# Side-chain changes in a nanobody directed at an archaeal Lrp/AsnC regulator

An arginine on one helix of the target, an archaeal transcriptional regulator of the Lrp/AsnC family, lay at the centre of the modelled binding site. The binder was a 121-residue nanobody. All structures and binding outcomes described here were computed rather than measured.

Target sequence: MDERDWKIIELLNRNARISNIEIAKNLGISEGTVRHRIQKMLNDGVIRNFTVSLGSGALTSIILVKVRTEDSSKVLLELRRRFDEIYELSGSYDFSVRIIAQKLDQVNKAADAIRSISGVKETDTLIRLV

Starting nanobody: QVQLVESGGGLVQAGGSLRLSCAASGFTFSRRPMWWYRQAPGKEREWVAAISPSGRDTWYADSVKGRFTISRDNAKNTVYLQMNSLKPEDTAVYYCNVVVPINTYDFREYWGQGTQVTVSA

A model of the two together, with the target as the first chain:
Amino acid sequence: MDERDWKIIELLNRNARISNIEIAKNLGISEGTVRHRIQKMLNDGVIRNFTVSLGSGALTSIILVKVRTEDSSKVLLELRRRFDEIYELSGSYDFSVRIIAQKLDQVNKAADAIRSISGVKETDTLIRLV
Amino acid sequence: QVQLVESGGGLVQAGGSLRLSCAASGFTFSRRPMWWYRQAPGKEREWVAAISPSGRDTWYADSVKGRFTISRDNAKNTVYLQMNSLKPEDTAVYYCNVVVPINTYDFREYWGQGTQVTVSA
């Protein structure tokens, strides 16, 4: 990962729909170079996926997860195979999982699935208000 | 339709070796991590090993570390479990397993039919 890759990430982070041509203009490099670098970052797992930032109308939830210390890597694997947006955290909770849903019962279903993973001690479901 | 088919089980003496295979279809195999589980008679199903989509990373239960090796061939849509230095305690039905996400909050879990491994003293 070099400085140009980070600049590409910054542009995509502001607008994931930005064209490769527009990125290329911003960086003073060819569109082909931009396309190749983005594909390499996807292949290497530097860019995991593209997603959306929602306003009102849909539930956005963060489910905090606390695990037994000895089970942390196993629980992370189980979370990653079930959910797309997972962060490992410093502090009193070990992971977070971001959920986009239409109804609260869908968030509860996800929380239940997380709690059923062996090694999960507790969860705390946070619902975005704004 | 997702399908997982295990093979390669059988009867083997303690200290022996077996290689299990799991042929997969109905999903993008190269993009999904794969798991092996086992279930001994009268016991809960337990996790054995996992492998990343690329095959670069592998994980093992403590009970099998150093004896079992998980691998995959993405061209053949097949995951393998090489089992060496087998013990009577390894006697179980062995299952391969995959989870396929549907959306951000839901997923489907699939299991094979299992293959019996019996390790005699």

Numbering is sequential along each chain and follows no antibody convention. The central arginine, target R81, initially contacted binder R32, P33 and W35 in CDR1, and N97, V99 and E109 in CDR3. Binder W59, in CDR2, rested on target L77, while binder residues 104 to 107 reached a second patch that included target I100, Q106, K109 and A113. Each variant was built on, and compared with, the best design at that point, termed the baseline.

## E109→W

Introduced into the starting design, E109→W produced a loss in predicted binding. The CDR3 glutamate had formed a salt bridge with target R81, which a bulky, neutral indole cannot do. The variant could not be placed reliably on the target, so whether charge or size was responsible remained unclear.

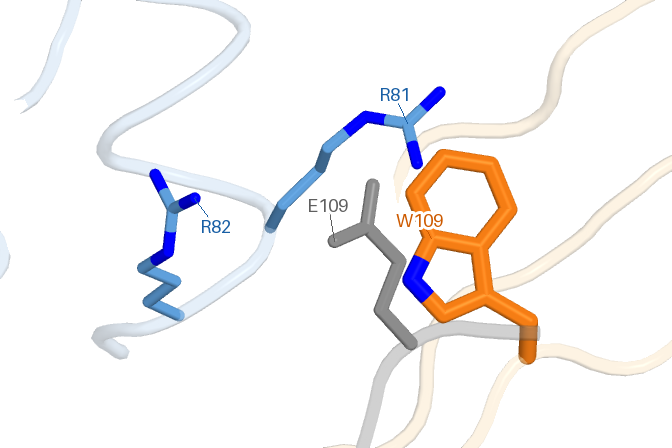
E109→W beside target R81 and R82, with the old side chain in gray, the new one in orange and target residues in blue. Each close-up shows one of several predicted models, with close polar atoms joined by dashes; a bond that most other predictions lack is treated as absent in the text.

## Y105→W

The binder carrying Y105→W outperformed the baseline in predicted binding. The CDR3 tyrosine had packed against target A101 and Q106 and hydrogen-bonded to the latter. Tryptophan gave up that bond but also reached target I99, and in this setting the added hydrophobic contact may have outweighed the loss. The change was carried forward.

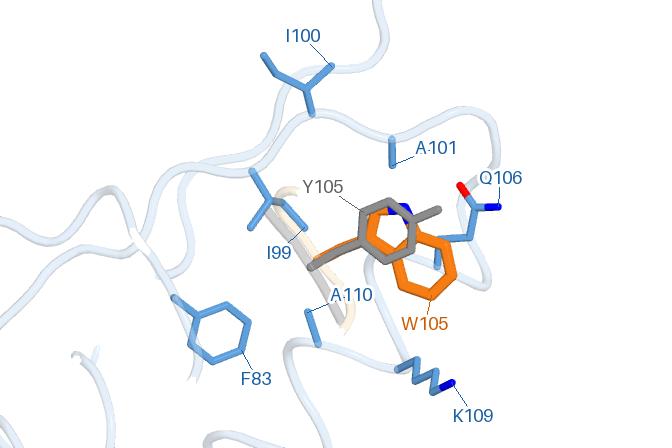
Y105→W with target I99, A101, Q106 and neighbouring residues.

## P33→F

Under P33→F, predicted affinity went up. Proline at this CDR1 position had touched only target R81, whereas phenylalanine extended to L77 and R80 as well. A side chain projecting farther than proline probably covered the helix better, and arginine offers a flat surface against which a ring can lie. The change was kept.

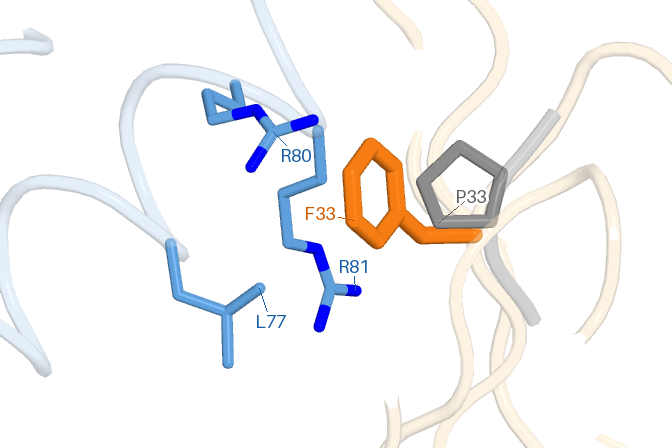
P33→F with target L77, R80 and R81.

## W59→H + F107→W

W59→H + F107→W was expected to leave the strength of the complex essentially unchanged. In CDR2, histidine preserved the contact with target L77. In CDR3, tryptophan retained packing on target R82 and A113, adding F83 and a hydrogen bond to the R82 backbone. Binder W47 also met target L77, and binder D57 formed a salt bridge with target R80, but binder W105 lost target I99. The extra contacts brought no net advantage, and neither change was kept.

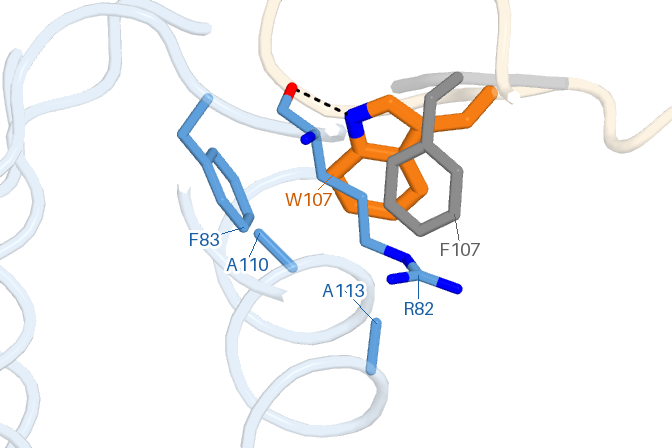
F107→W with target R82, F83, A110 and A113.

## R56→S + W105→Y

The R56→S + W105→Y variant was predicted to be a better binder than the baseline. In CDR2, serine matched arginine's packing on target D44 and its hydrogen bond to that residue's backbone. The restored tyrosine gave up target I99 and A101, stayed against Q106 and K109, reached A110 and recovered the hydrogen bond to Q106. Neither change could be credited alone, and both entered the baseline.

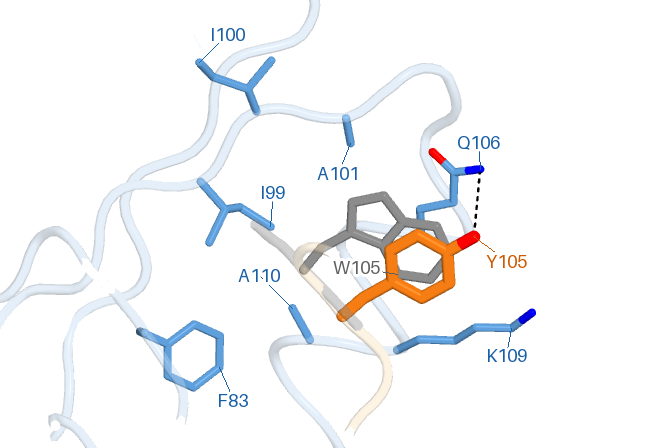
W105→Y with target Q106, K109, A110 and neighbouring residues.

## F33→Y + S56→H

The modelled interaction of the F33→Y + S56→H variant kept roughly the strength of the baseline. Tyrosine lay on target R80 and R81 as phenylalanine had, with no new bond from its hydroxyl. Histidine still touched target D44 but lacked the backbone hydrogen bond. The pair was set aside.

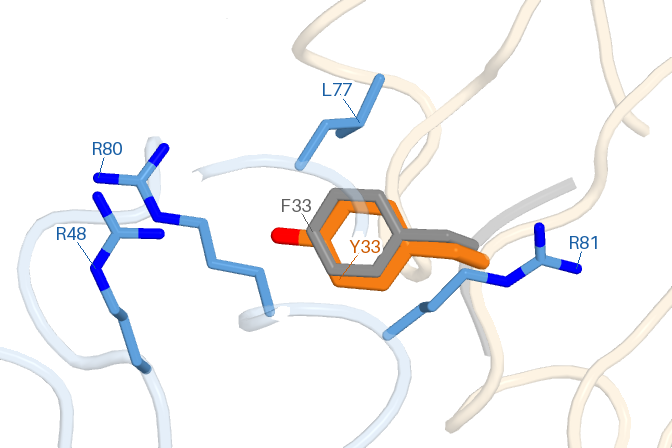
F33→Y with target R48, L77, R80 and R81.

## R32→Q

Introduced into the baseline, R32→Q produced no net change in predicted binding. This CDR1 arginine by then only grazed target R81, and glutamine made no lasting contact, while binder P101 came to rest on target R82. Little appeared to depend on the positive charge here. Arginine was retained.

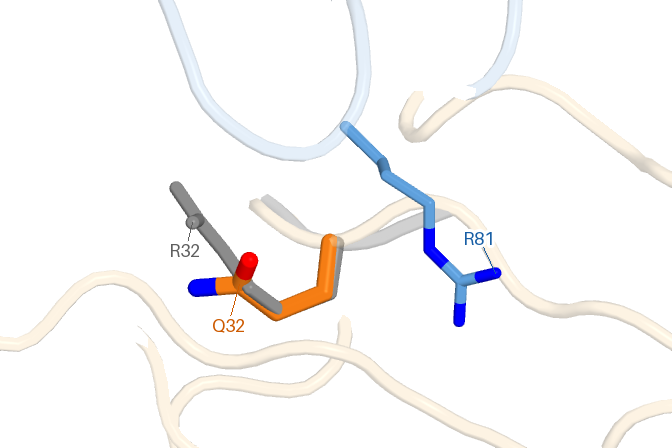
R32→Q beside target R81.

## S56→K + F107→M

The binder carrying S56→K + F107→M fell far short of the baseline in predicted binding. Serine had bonded to the backbone of target D44, and phenylalanine had sat against target R82, F83 and A113. A flexible methionine may fill that space less well than a rigid ring, but no dependable pose emerged, and an effect of the lysine could not be excluded. Both changes were discarded.

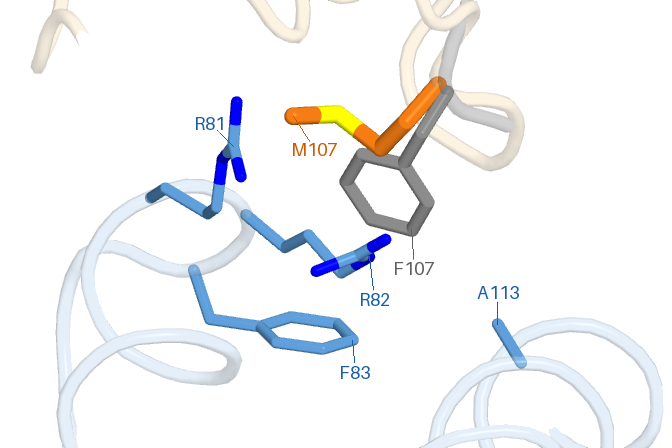
F107→M, with the variant laid onto the earlier design's pose, near target R81, R82, F83 and A113.

## R32→K + F107→Y

Under R32→K + F107→Y, predicted affinity dropped steeply, and the pair was rejected. The binding geometry was too uncertain to assign new contacts. Because binder position 32 had tolerated glutamine, suspicion fell on position 107, where a hydroxyl might be poorly accommodated near target F83 and A113. The tyrosine was not tested alone, however.

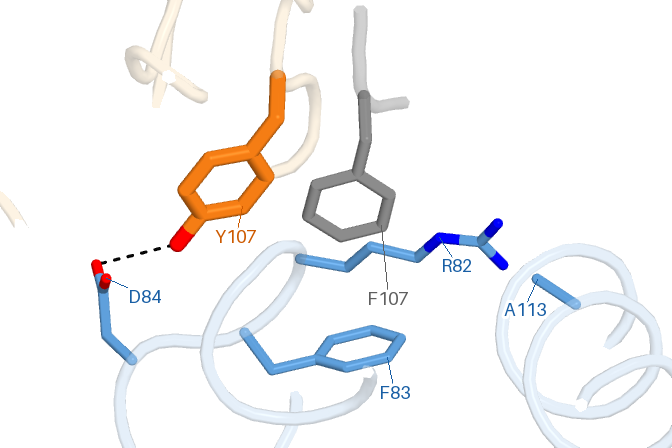
F107→Y with target R82, F83, D84 and A113.

## N97→H

N97→H was expected to weaken the complex severely. The asparagine, at the base of CDR3, had hydrogen-bonded to target R81. Histidine is larger and positions its polar atoms differently, so it may have broken that bond or crowded the arginine. No trustworthy pose was available to distinguish these explanations, and asparagine stayed.

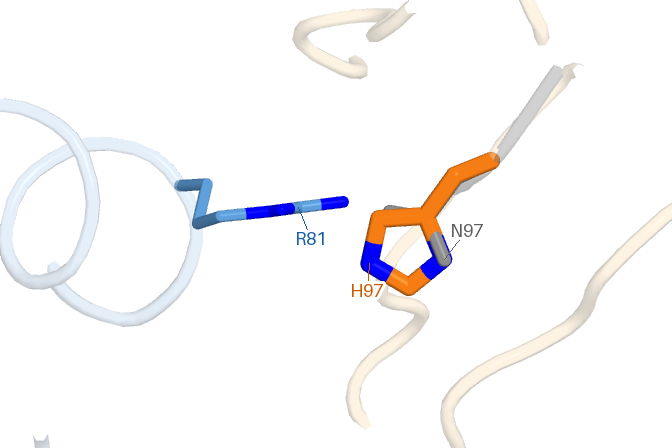
N97→H, with the variant laid onto the earlier design's pose, beside target R81.

## N103→R + T104→P

The N103→R + T104→P variant was predicted to bind better than the baseline. Neither residue at binder position 103 held a persistent contact. Proline replaced threonine's hydrogen bond to the backbone of target I100 with packing on target Q106. Meanwhile, binder Y105 gained target F83 and I99, and binder R32 again bonded to the backbone of target R81. Proline restricts backbone motion and may have reseated CDR3, although its effect was not separated from the arginine's. Both changes were carried forward.

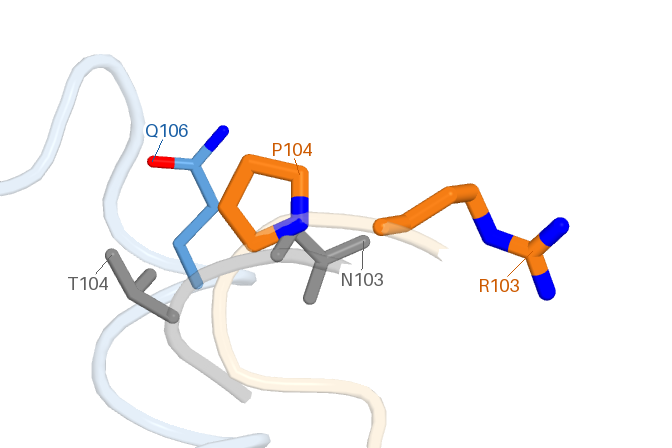
N103→R + T104→P near target Q106, with the old binder laid onto the new pose.

## F33→E

The modelled interaction of the F33→E variant was about as strong as that of the baseline. Glutamate kept the contact with target R81 but lost R80, and formed no salt bridge. Its charge may have compensated near these arginines; in any case, a ring was evidently dispensable. Phenylalanine remained in the baseline.

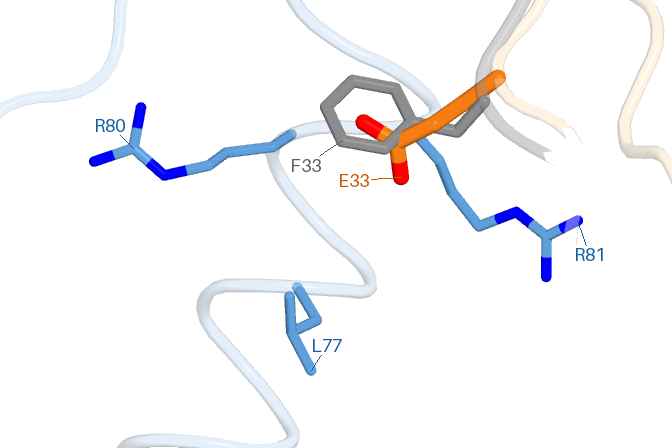
F33→E with target L77, R80 and R81.

## S56→T

Introduced into the baseline, S56→T made no appreciable difference to predicted binding. The serine now merely brushed target N43, and threonine did the same. An extra methyl group at the rim of the interface probably had little to act on, and it was not kept.

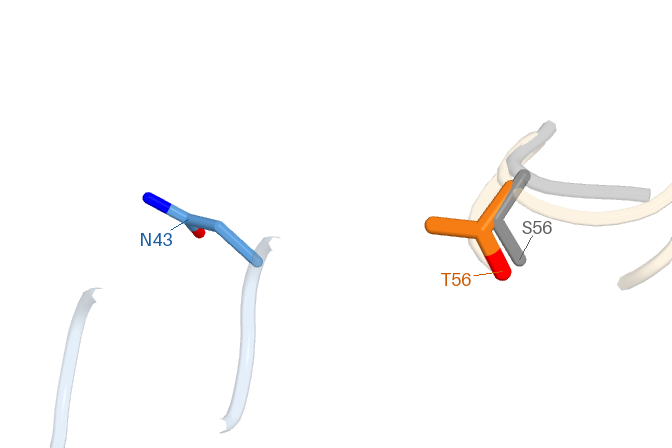
S56→T beside target N43.

## F33→Y + Y105→W

The binder carrying F33→Y + Y105→W greatly underperformed the baseline in predicted binding and was discarded. Position 33 kept its contacts with target R80 and R81. Tryptophan at 105 held target Q106, K109 and A110 and gained A101, but surrendered tyrosine's packing on F83, I99 and I100 and its hydrogen bond to the I100 backbone. Binder R32, W47 and P104 also lost contacts, with target R81, L77 and Q106 respectively.

Tryptophan was the likelier cause, though it was not isolated here. The same change had been favourable in the starting design, suggesting that the preferred ring depended on the surrounding loop.

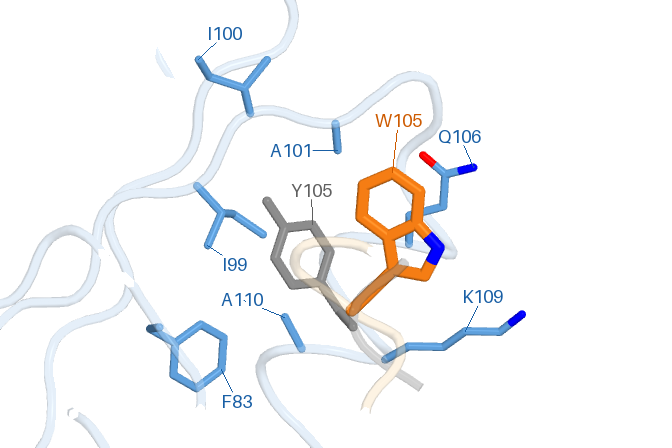
Y105→W with target F83, I99, I100, Q106 and neighbouring residues.

## E109→G

Under E109→G, predicted affinity held steady. The glutamate, originally in a salt bridge, by now scarcely reached target R81, and glycine made no stable contact. The charge thus seemed unnecessary at this stage, and the earlier loss with tryptophan may have reflected bulk or the different starting interface. The baseline was unchanged.

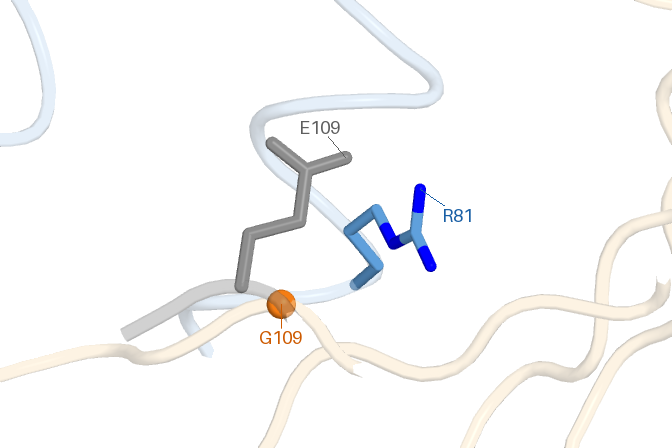
E109→G beside target R81.

## S56→W + D57→G

S56→W + D57→G was expected to leave the complex about as stable as before. Tryptophan packed on target N43, which serine had only skimmed, while neither residue at binder position 57 engaged the target consistently. More contact at this polar edge apparently added little, and the pair was not adopted.

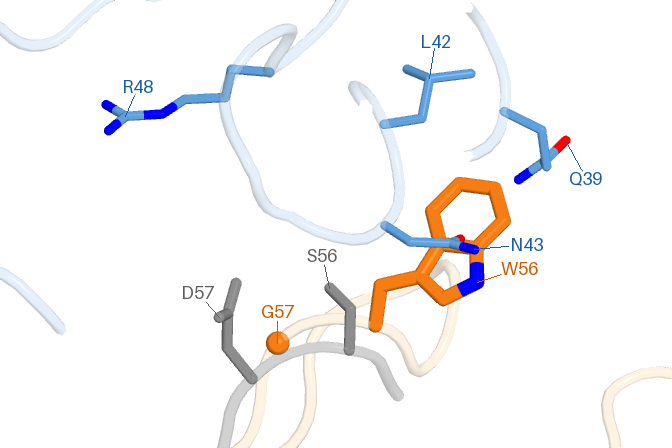
S56→W + D57→G with target Q39, L42, N43 and R48.

## The resulting design

The best design carried P33→F + R56→S + N103→R + T104→P, with position 105 returned to tyrosine. It was predicted to bind far better than the starting nanobody, and its interface was modelled with confidence.

Final nanobody: QVQLVESGGGLVQAGGSLRLSCAASGFTFSRRFMWWYRQAPGKEREWVAAISPSGSDTWYADSVKGRFTISRDNAKNTVYLQMNSLKPEDTAVYYCNVVVPIRPYDFREYWGQGTQVTVSA

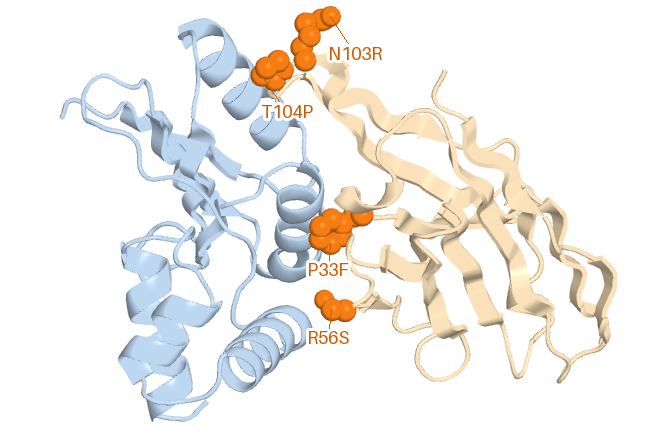
The whole final complex, with the target in pale blue, the binder in pale orange and side chains that differ from the start as orange spheres.

## What the predictions favoured

The predictions favoured a binder that enclosed target R81, with binder F33, W35 and V99 packing against it, N97 hydrogen-bonding to it and R32 bonding to its backbone. Binder W35, framework W47 and W59 covered nearby target L77. Position 97 preferred its small amide to histidine, whereas position 33 did better with phenylalanine than proline and also accepted glutamate.

On the second patch, the predictions favoured tyrosine at binder position 105, following R103 and P104, where it spanned target F83, I99, I100, Q106, K109 and A110. Binder D106 lay against target K109, and a hydrophobic ring at binder position 107 covered target R82, F83 and A113.

The changes to avoid were histidine at binder position 97 and tryptophan at 109. On the weaker evidence of paired changes, so were methionine or tyrosine at 107, and tryptophan at 105 once R103 and P104 were present. Added bulk at peripheral binder position 56 offered no predicted gain.